Reshaping a minibinder against a recombinase

The starting design is a helical minibinder of 70 residues. Its second, third and fourth helices lie against a recombinase family protein from Enterobacterales, shown here as what may be a single domain. All structures and binding outcomes below come from computation, not measurement.

Target: MRIFGYGRVSTLEQDTENQRLALVNMGQSIEDKRWFSETVSGGSPALQRKEFSRLIERMEDGDRLVVLKLDRLGRDVLDVLKTIQALSDKGIQVVCMDLGGVDLTSSAGKLQLTVLAAVAEFERQRLRERTMEGLAKAASEGRKGGRPMVANRNTIQRLKAEDLSQSKVANKLGISLSTVKRHWN

Starting design: SAEEILEILLRLGPRDPAEQRELFRKLPELLERIGEEGVEELIEIIRSNPEAKKKMARFVRRQFGLPDPQ

Structure prediction before any mutation:
């Protein structure tokens, strides 16, 4: 069985070699040629990351991908599920050592992910409810469509967490698309 | 039981990575033992318990470097 590893850092000043060594010390024998790493935001979808995509193209049926932390596999639980499904469709095992080293493509691993996905969905619904309450309160106080209060990054992030597009967020808050983009990340 | 698994999950938080890995090492067998119906029950227990929902959401968000829920 070939074992591939993937590491990610958010800045060029960080180093992924410690991630590789940690995986090796936990019993995952990863040859240098099967270690892939990159500097990229954890907020980007995993399947759009350049080196992660190259890694997927190199892997074949029967291979294993090992990561240290869950955010190597996606920007959120939904993205992680998409990533795991894509790898499972290629016959690739996926292991996250911070989740106990279970194969996330196995029946037991899928049950773990099902629980995490449900929790993520509960949080999305809660944020939507709080955002609607905030908009209703602002409207009742006569501030609807008023001067932009310097778009609050937290408000934009709440609407992003509800899967609203940048354009829909701009419309809902009464601000420009550029302002939304400025605070999106 | 689903309740016992919930107690394990609620102990997940800002912890030493080794402790988190050990807690998660036990979960796969426990989840298989209660099966899909037991997992559905576990999810419903979390949904109906605001404190459990908050703690689990905090854990999930921390896996992605996100701020704690309000």
């Amino acid at each position: 069985m070939r074992i591939f590893g993937y590491g990610r850092v958010s800045t060029l000043e960080q180093d992924t070699e410690n991630q590789r060594l940690a995986l090796v010390n936990m019993g995952q024998s990863i040859e240098d040629k099967r270690w892939f790493s990159e500097t990229v935001s954890g907020g980007s979808p995993a399947l759009q990351r350049k080196e992660f995509s190259r890694l997927i193209e190199r892997m074949e049926d029967g291979d294993r991908l090992v990561v240290l932390k869950l955010d190597r596999l996606g920007r959120d639980v939904l993205d992680v599920l998409k990533t795991i499904q894509a790898l499972s469709d290629k016959g690739i095992q996926v292991v996250c050592m911070d989740l106990g080293g279970v194969d996330l493509t196995s029946s037991a691993g899928k049950l773990q992910l099902t629980v995490l996905a449900a929790v993520a969905e509960f949080e999305r619904q809660r944020l939507r409810e709080r955002t609607m309450e905030g908009l209703a309160k602002a409207a009742s106080e006569g501030r609807k469509g008023g001067r932009p209060m310097v778009a609050n990054r937290n408000t934009i992030q709440r609407l992003k967490a509800e899967d609203l597009s940048q354009s829909k967020v701009a419309n809902k808050l009464g601000i420009s698309l550029s302002t939304v983009k400025r605070h999106w990340n | 039981s689903a309740e016992e698994i919930l107690e394990i999950l609620l102990r997940l938080g800002p912890r030493d990575p080794a402790e988190q890995r050990e807690l998660f090492r036990k979960l796969p067998e426990l989840l298989e033992r209660i099966g899909e119906e037991g997992v559905e029950e576990l999810i419903e227990i979390i949904r109906s318990n605001p404190e459990a929902k908050k703690k689990m959401a905090r854990f999930v968000r921390r896996q992605f470097g996100l701020p704690d829920p309000q």

The binder sits along a largely hydrophobic target helix that includes Leu111, Val115, Val119 and Phe122. Its second helix also reaches the target loop around Leu99, and its fourth meets a patch around Leu70. Each step changes the best design so far, called the reference.

What happens when isoleucine 43 changes to valine and phenylalanine 64 to leucine?

Result: The pair ranks far lower. In the third helix, Ile43 rests on the target's Val115, Ala118 and Phe122, while Phe64, in the fourth, nestles among target residues including Leu70, Val77 and Val80. With both side chains smaller, the calculation finds no reliable placement for the binder. This step cannot apportion the blame.

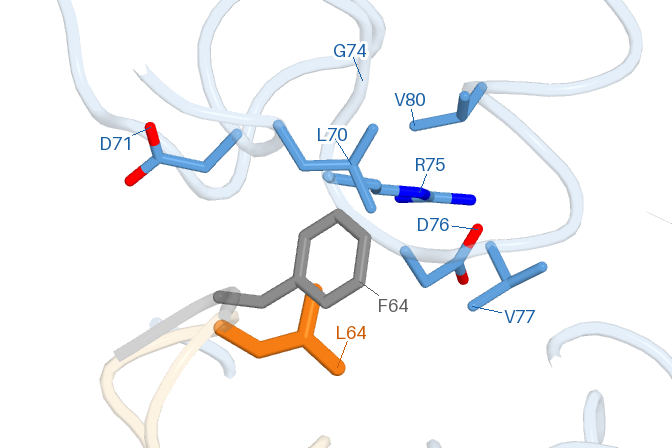
Phenylalanine 64 (gray) to leucine (orange), overlaid on the reference pose, with target residues including Leu70, Val77 and Val80 in blue. These views use one predicted model apiece and draw its polar contacts as dashes; the discussion ignores those that don't recur across predictions.

How about phenylalanine 24 to histidine, with glutamine 70 to arginine?

Result: The calculation strongly disfavors this. In the second helix, the more polar His24 still meets the target's Leu99. At the binder's tail, Gln70's hydrogen bond to target Arg130 gives way to a glancing contact with Arg126 and Arg130, both positive like the new arginine. Binder Arg21 also loses its packing. Either change could be responsible.

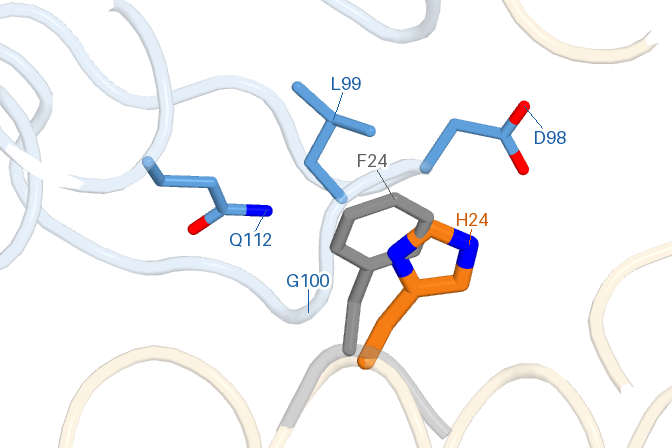
Phenylalanine 24 to histidine, beside target Asp98, Leu99, Gly100 and Gln112.

What does proline 28 to alanine do?

Result: It ranks higher and becomes the reference. Ala28 keeps proline's contact with target Val102 and adds Gln112. Nearby, the backbone of binder Phe24 gains a hydrogen bond to that glutamine, and binder Leu31 reaches target Val115. Proline interrupts helical hydrogen bonding, so removing it may let the second helix settle more comfortably.

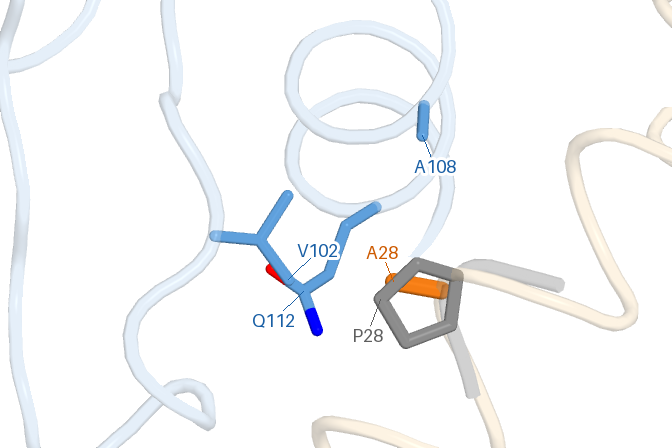
Proline 28 to alanine, with target Val102, Ala108 and Gln112.

What follows from lysine 53 to phenylalanine together with alanine 57 to valine?

Result: The design falls far below the reference. These fourth-helix positions originally touch the target's Phe122 and Glu123, respectively. Now the binder sits differently, with Phe53 on target Gln112 and Leu116, and Val57 also on Leu116. The added hydrophobic bulk may encourage a competing arrangement.

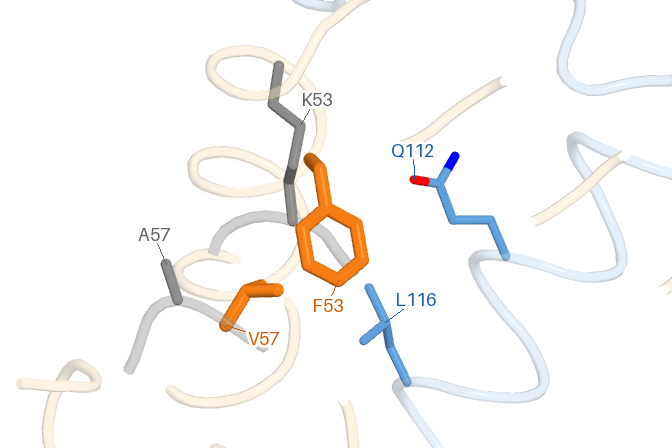
Lysine 53 to phenylalanine and alanine 57 to valine, with the old binder overlaid on the new pose near target Gln112 and Leu116.

How does valine 39 to threonine fare?

Result: It is favored, and Thr39 joins Ala28 in the reference. Threonine resembles valine in shape but carries a hydroxyl, and it keeps the contact with target Leu111. One turn along the third helix, Ile43 gains packing against target Thr114 and Val115. The benefit may come from that adjustment, since the hydroxyl shows no hydrogen bond to the target.

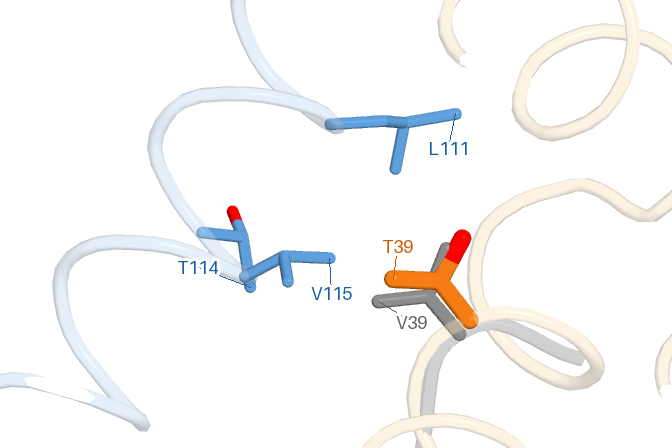
Valine 39 to threonine, with target Leu111, Thr114 and Val115.

What about glutamate 36 to glutamine plus glutamine 63 to arginine?

Result: Together they rank much lower. Binder position 36, in the third helix, only grazes target Leu111 either way. Gln63, in the fourth, hydrogen bonds to the target's Asp98 and the backbone of Leu70 and Asp71, whereas Arg63 merely brushes Asp98. The binder shifts and loses packing elsewhere. Losing glutamine's bonds is the likelier cause, though neither change is tested alone.

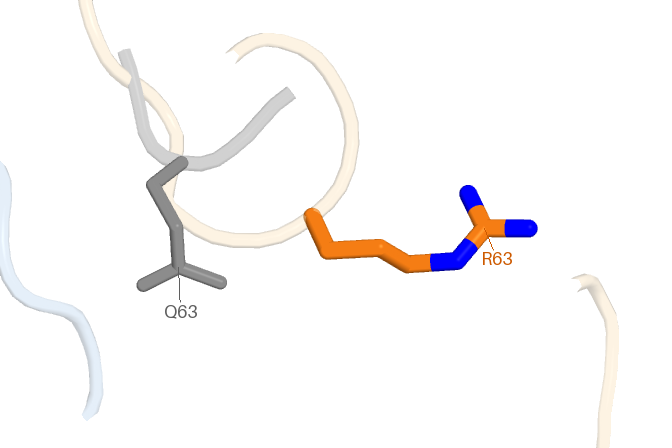
Glutamine 63 to arginine, with the old binder overlaid on the new pose.

What does alanine 57 to valine do by itself?

Result: The ranking is about level, so the reference keeps alanine. Valine turns a marginal contact with target Val119 and Glu123 into proper packing. There seems to be room for it, but filling that room brings no predicted benefit.

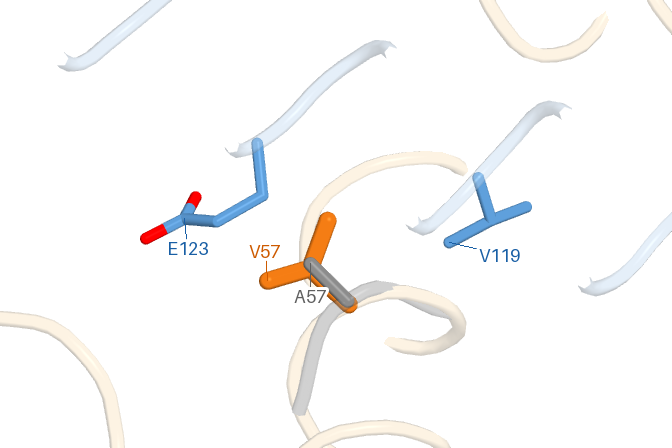
Alanine 57 to valine, beside target Val119 and Glu123.

And lysine 53 to phenylalanine by itself?

Result: This is heavily disfavored. Lys53 lies against target Phe122, but Phe53 again lands on target Gln112 and Leu116, with the binder repositioned. In this reference, the ring alone is enough to upset the arrangement.

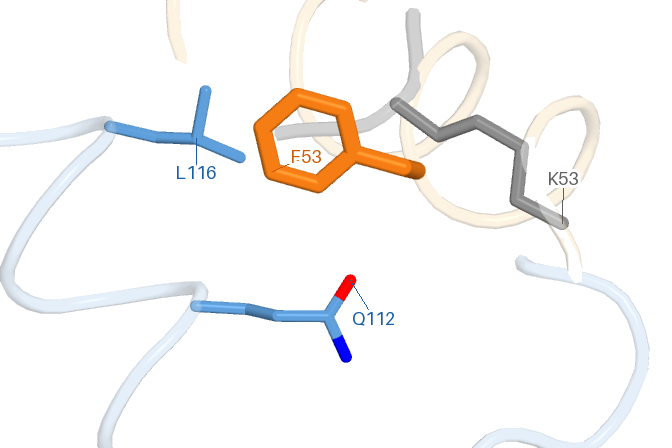
Lysine 53 to phenylalanine, with the old binder overlaid on the new pose near target Gln112 and Leu116.

Where does phenylalanine 64 to leucine land on its own?

Result: It ranks lower. The ring spans the target's Leu70, Asp71, Arg75, Asp76, Val77 and Val80, and leucine retains only Asp76. New packing by binder Arg21 and Phe24 does not compensate. Hydrophobicity alone seems insufficient here without the broad, flat shape.

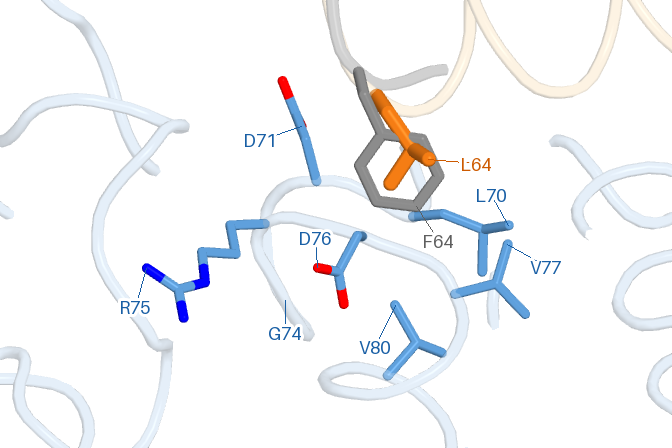
Phenylalanine 64 to leucine, with target residues including Leu70, Asp76 and Val80.

What if glycine 13 to aspartate accompanies lysine 53 to phenylalanine?

Result: The calculation favors the pair, and both changes enter the reference. Where lysine touched target Phe122, Phe53 now fits among Val119, Phe122, Glu123 and Arg126. Binder Arg21 and Arg61 gain packing on target Asp98 and Glu123, respectively, though binder Ile46 leaves Phe122.

Phe53 alone ranks far lower from the same reference, so Asp13 makes the difference between those steps. Yet this loop position has no stable target contact before or after, so its own contacts cannot explain why. Replacing flexible glycine might restrict the binder's shape.

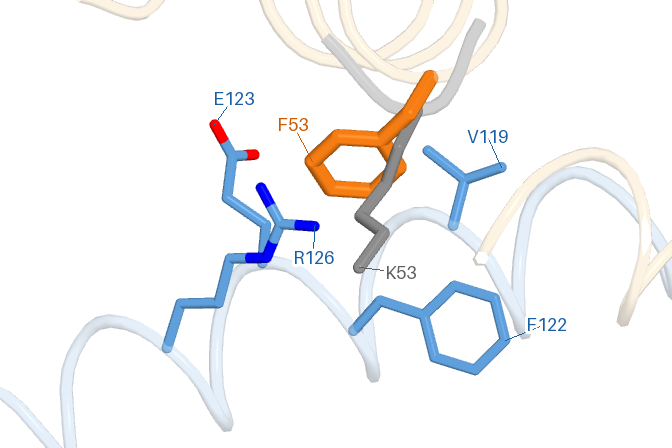
Lysine 53 to phenylalanine, among target Val119, Phe122, Glu123 and Arg126.

How do phenylalanine 24 to valine and alanine 28 to methionine perform together?

Result: They rank far lower. Val24 still touches target Leu99 but lacks the backbone hydrogen bond to Gln112. Met28 keeps target Gln112 and loses Val102. Binder Arg21 and Arg25 also shed contacts, suggesting that redistributing bulk along the second helix spoils its fit.

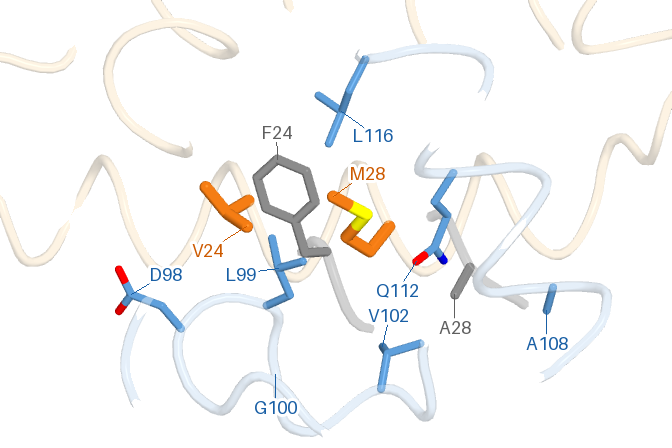
Phenylalanine 24 to valine and alanine 28 to methionine, near target Leu99, Val102 and Gln112.

What comes of phenylalanine 64 to histidine?

Result: It is strongly disfavored. Phenylalanine's packing around target Leu70, Val77 and Val80 gives way to an uncertain placement of the whole binder. Histidine is flat too, but probably too small and polar for this patch.

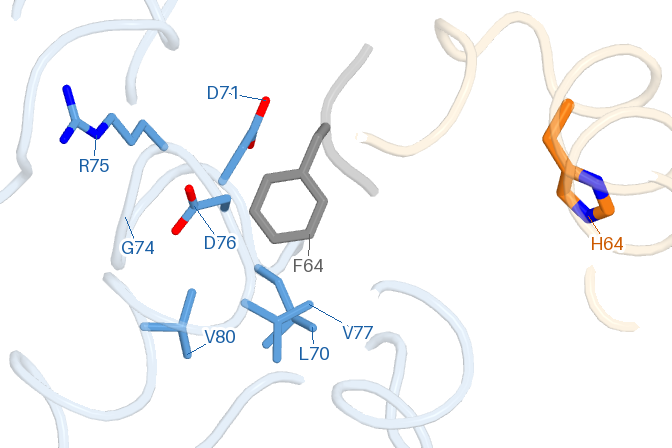
Phenylalanine 64 to histidine, overlaid on the reference pose near target Leu70, Val77 and Val80.

What about isoleucine 46 to leucine with arginine 47 to lysine?

Result: The design roughly ties with the reference, which stays unchanged. In the third helix, Leu46 skims target Val115 and Val119 as isoleucine does, and Lys47 takes over arginine's packing on target Phe122. Binder Phe53 loses target Arg126, but similar side chains appear to do similar jobs here.

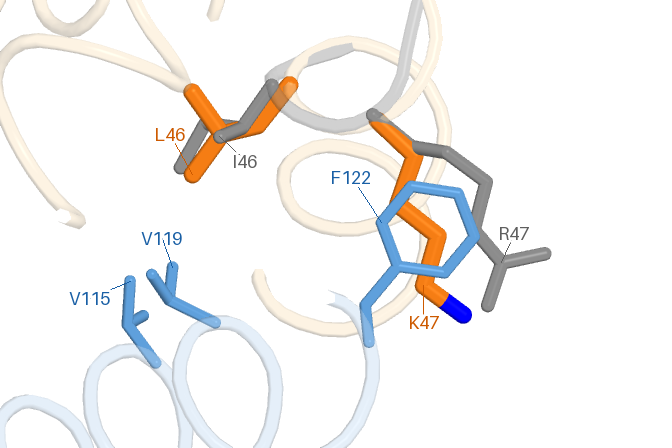
Isoleucine 46 to leucine and arginine 47 to lysine, with target Val115, Val119 and Phe122.

How does phenylalanine 24 to valine fare alone?

Result: The ranking drops sharply. Phe24 rests on target Leu99 and bonds through its backbone to target Gln112, while the valine variant has no dependable pose. A short, branched side chain may both cover the target loop poorly and suit the helix less well.

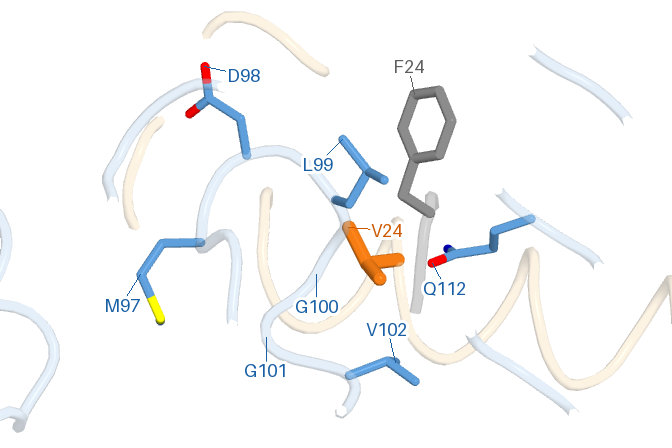
Phenylalanine 24 to valine, overlaid on the reference pose near target Leu99, Val102 and Gln112.

What does arginine 61 to isoleucine do?

Result: It ranks far lower. From the fourth helix, Arg61 lies against target Glu123 and forms a salt bridge with it. Uncharged Ile61 makes no lasting target contact, and the binder adopts another pose. The charge pair probably helps set its orientation.

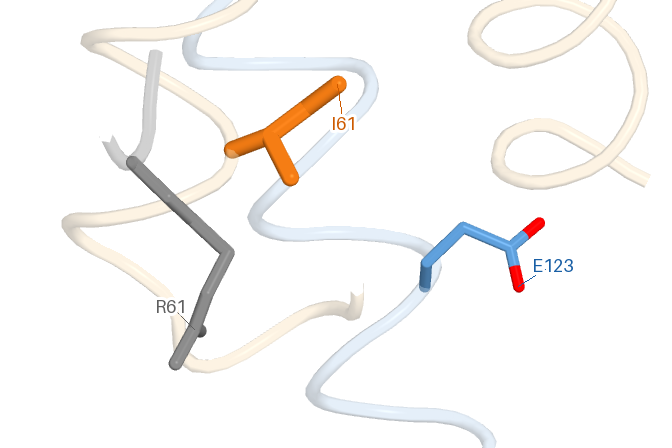
Arginine 61 to isoleucine, with target Glu123.

The best design overall carries glycine 13 to aspartate, proline 28 to alanine, valine 39 to threonine and lysine 53 to phenylalanine. It ranks far higher than the start, and its interface is predicted with confidence.

Final design: SAEEILEILLRLDPRDPAEQRELFRKLAELLERIGEEGTEELIEIIRSNPEAFKKMARFVRRQFGLPDPQ

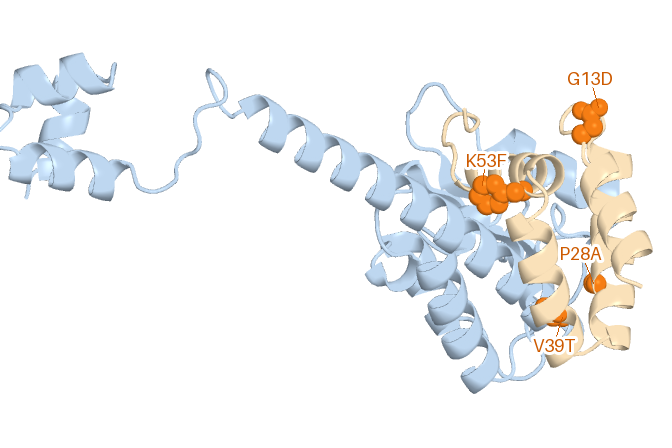
The final complex, with the target pale blue, the binder pale orange and the changed side chains as orange spheres.

Against this target, the predictions favor phenylalanine at binder positions 24 and 64, covering the target's Leu99 loop and Leu70 patch. Along the target helix, they favor a small alanine at binder position 28 and threonine at 39, with Leu31 and Ile43 supplying hydrophobic packing. Binder Phe53 is favored beside target Phe122, but only in the company of Asp13.

The favored designs also keep specific polar contacts: in the final one, binder Arg61 pairs with target Glu123, and binder Gln63 bonds to target Asp98 and the backbone of Leu70 and Asp71. Binder positions 46, 47 and 57 tolerate the conservative changes tried. The predictions argue against smaller or more polar side chains at 24 and 64, against giving up those polar contacts, and against added bulk that moves the binder into a different pose.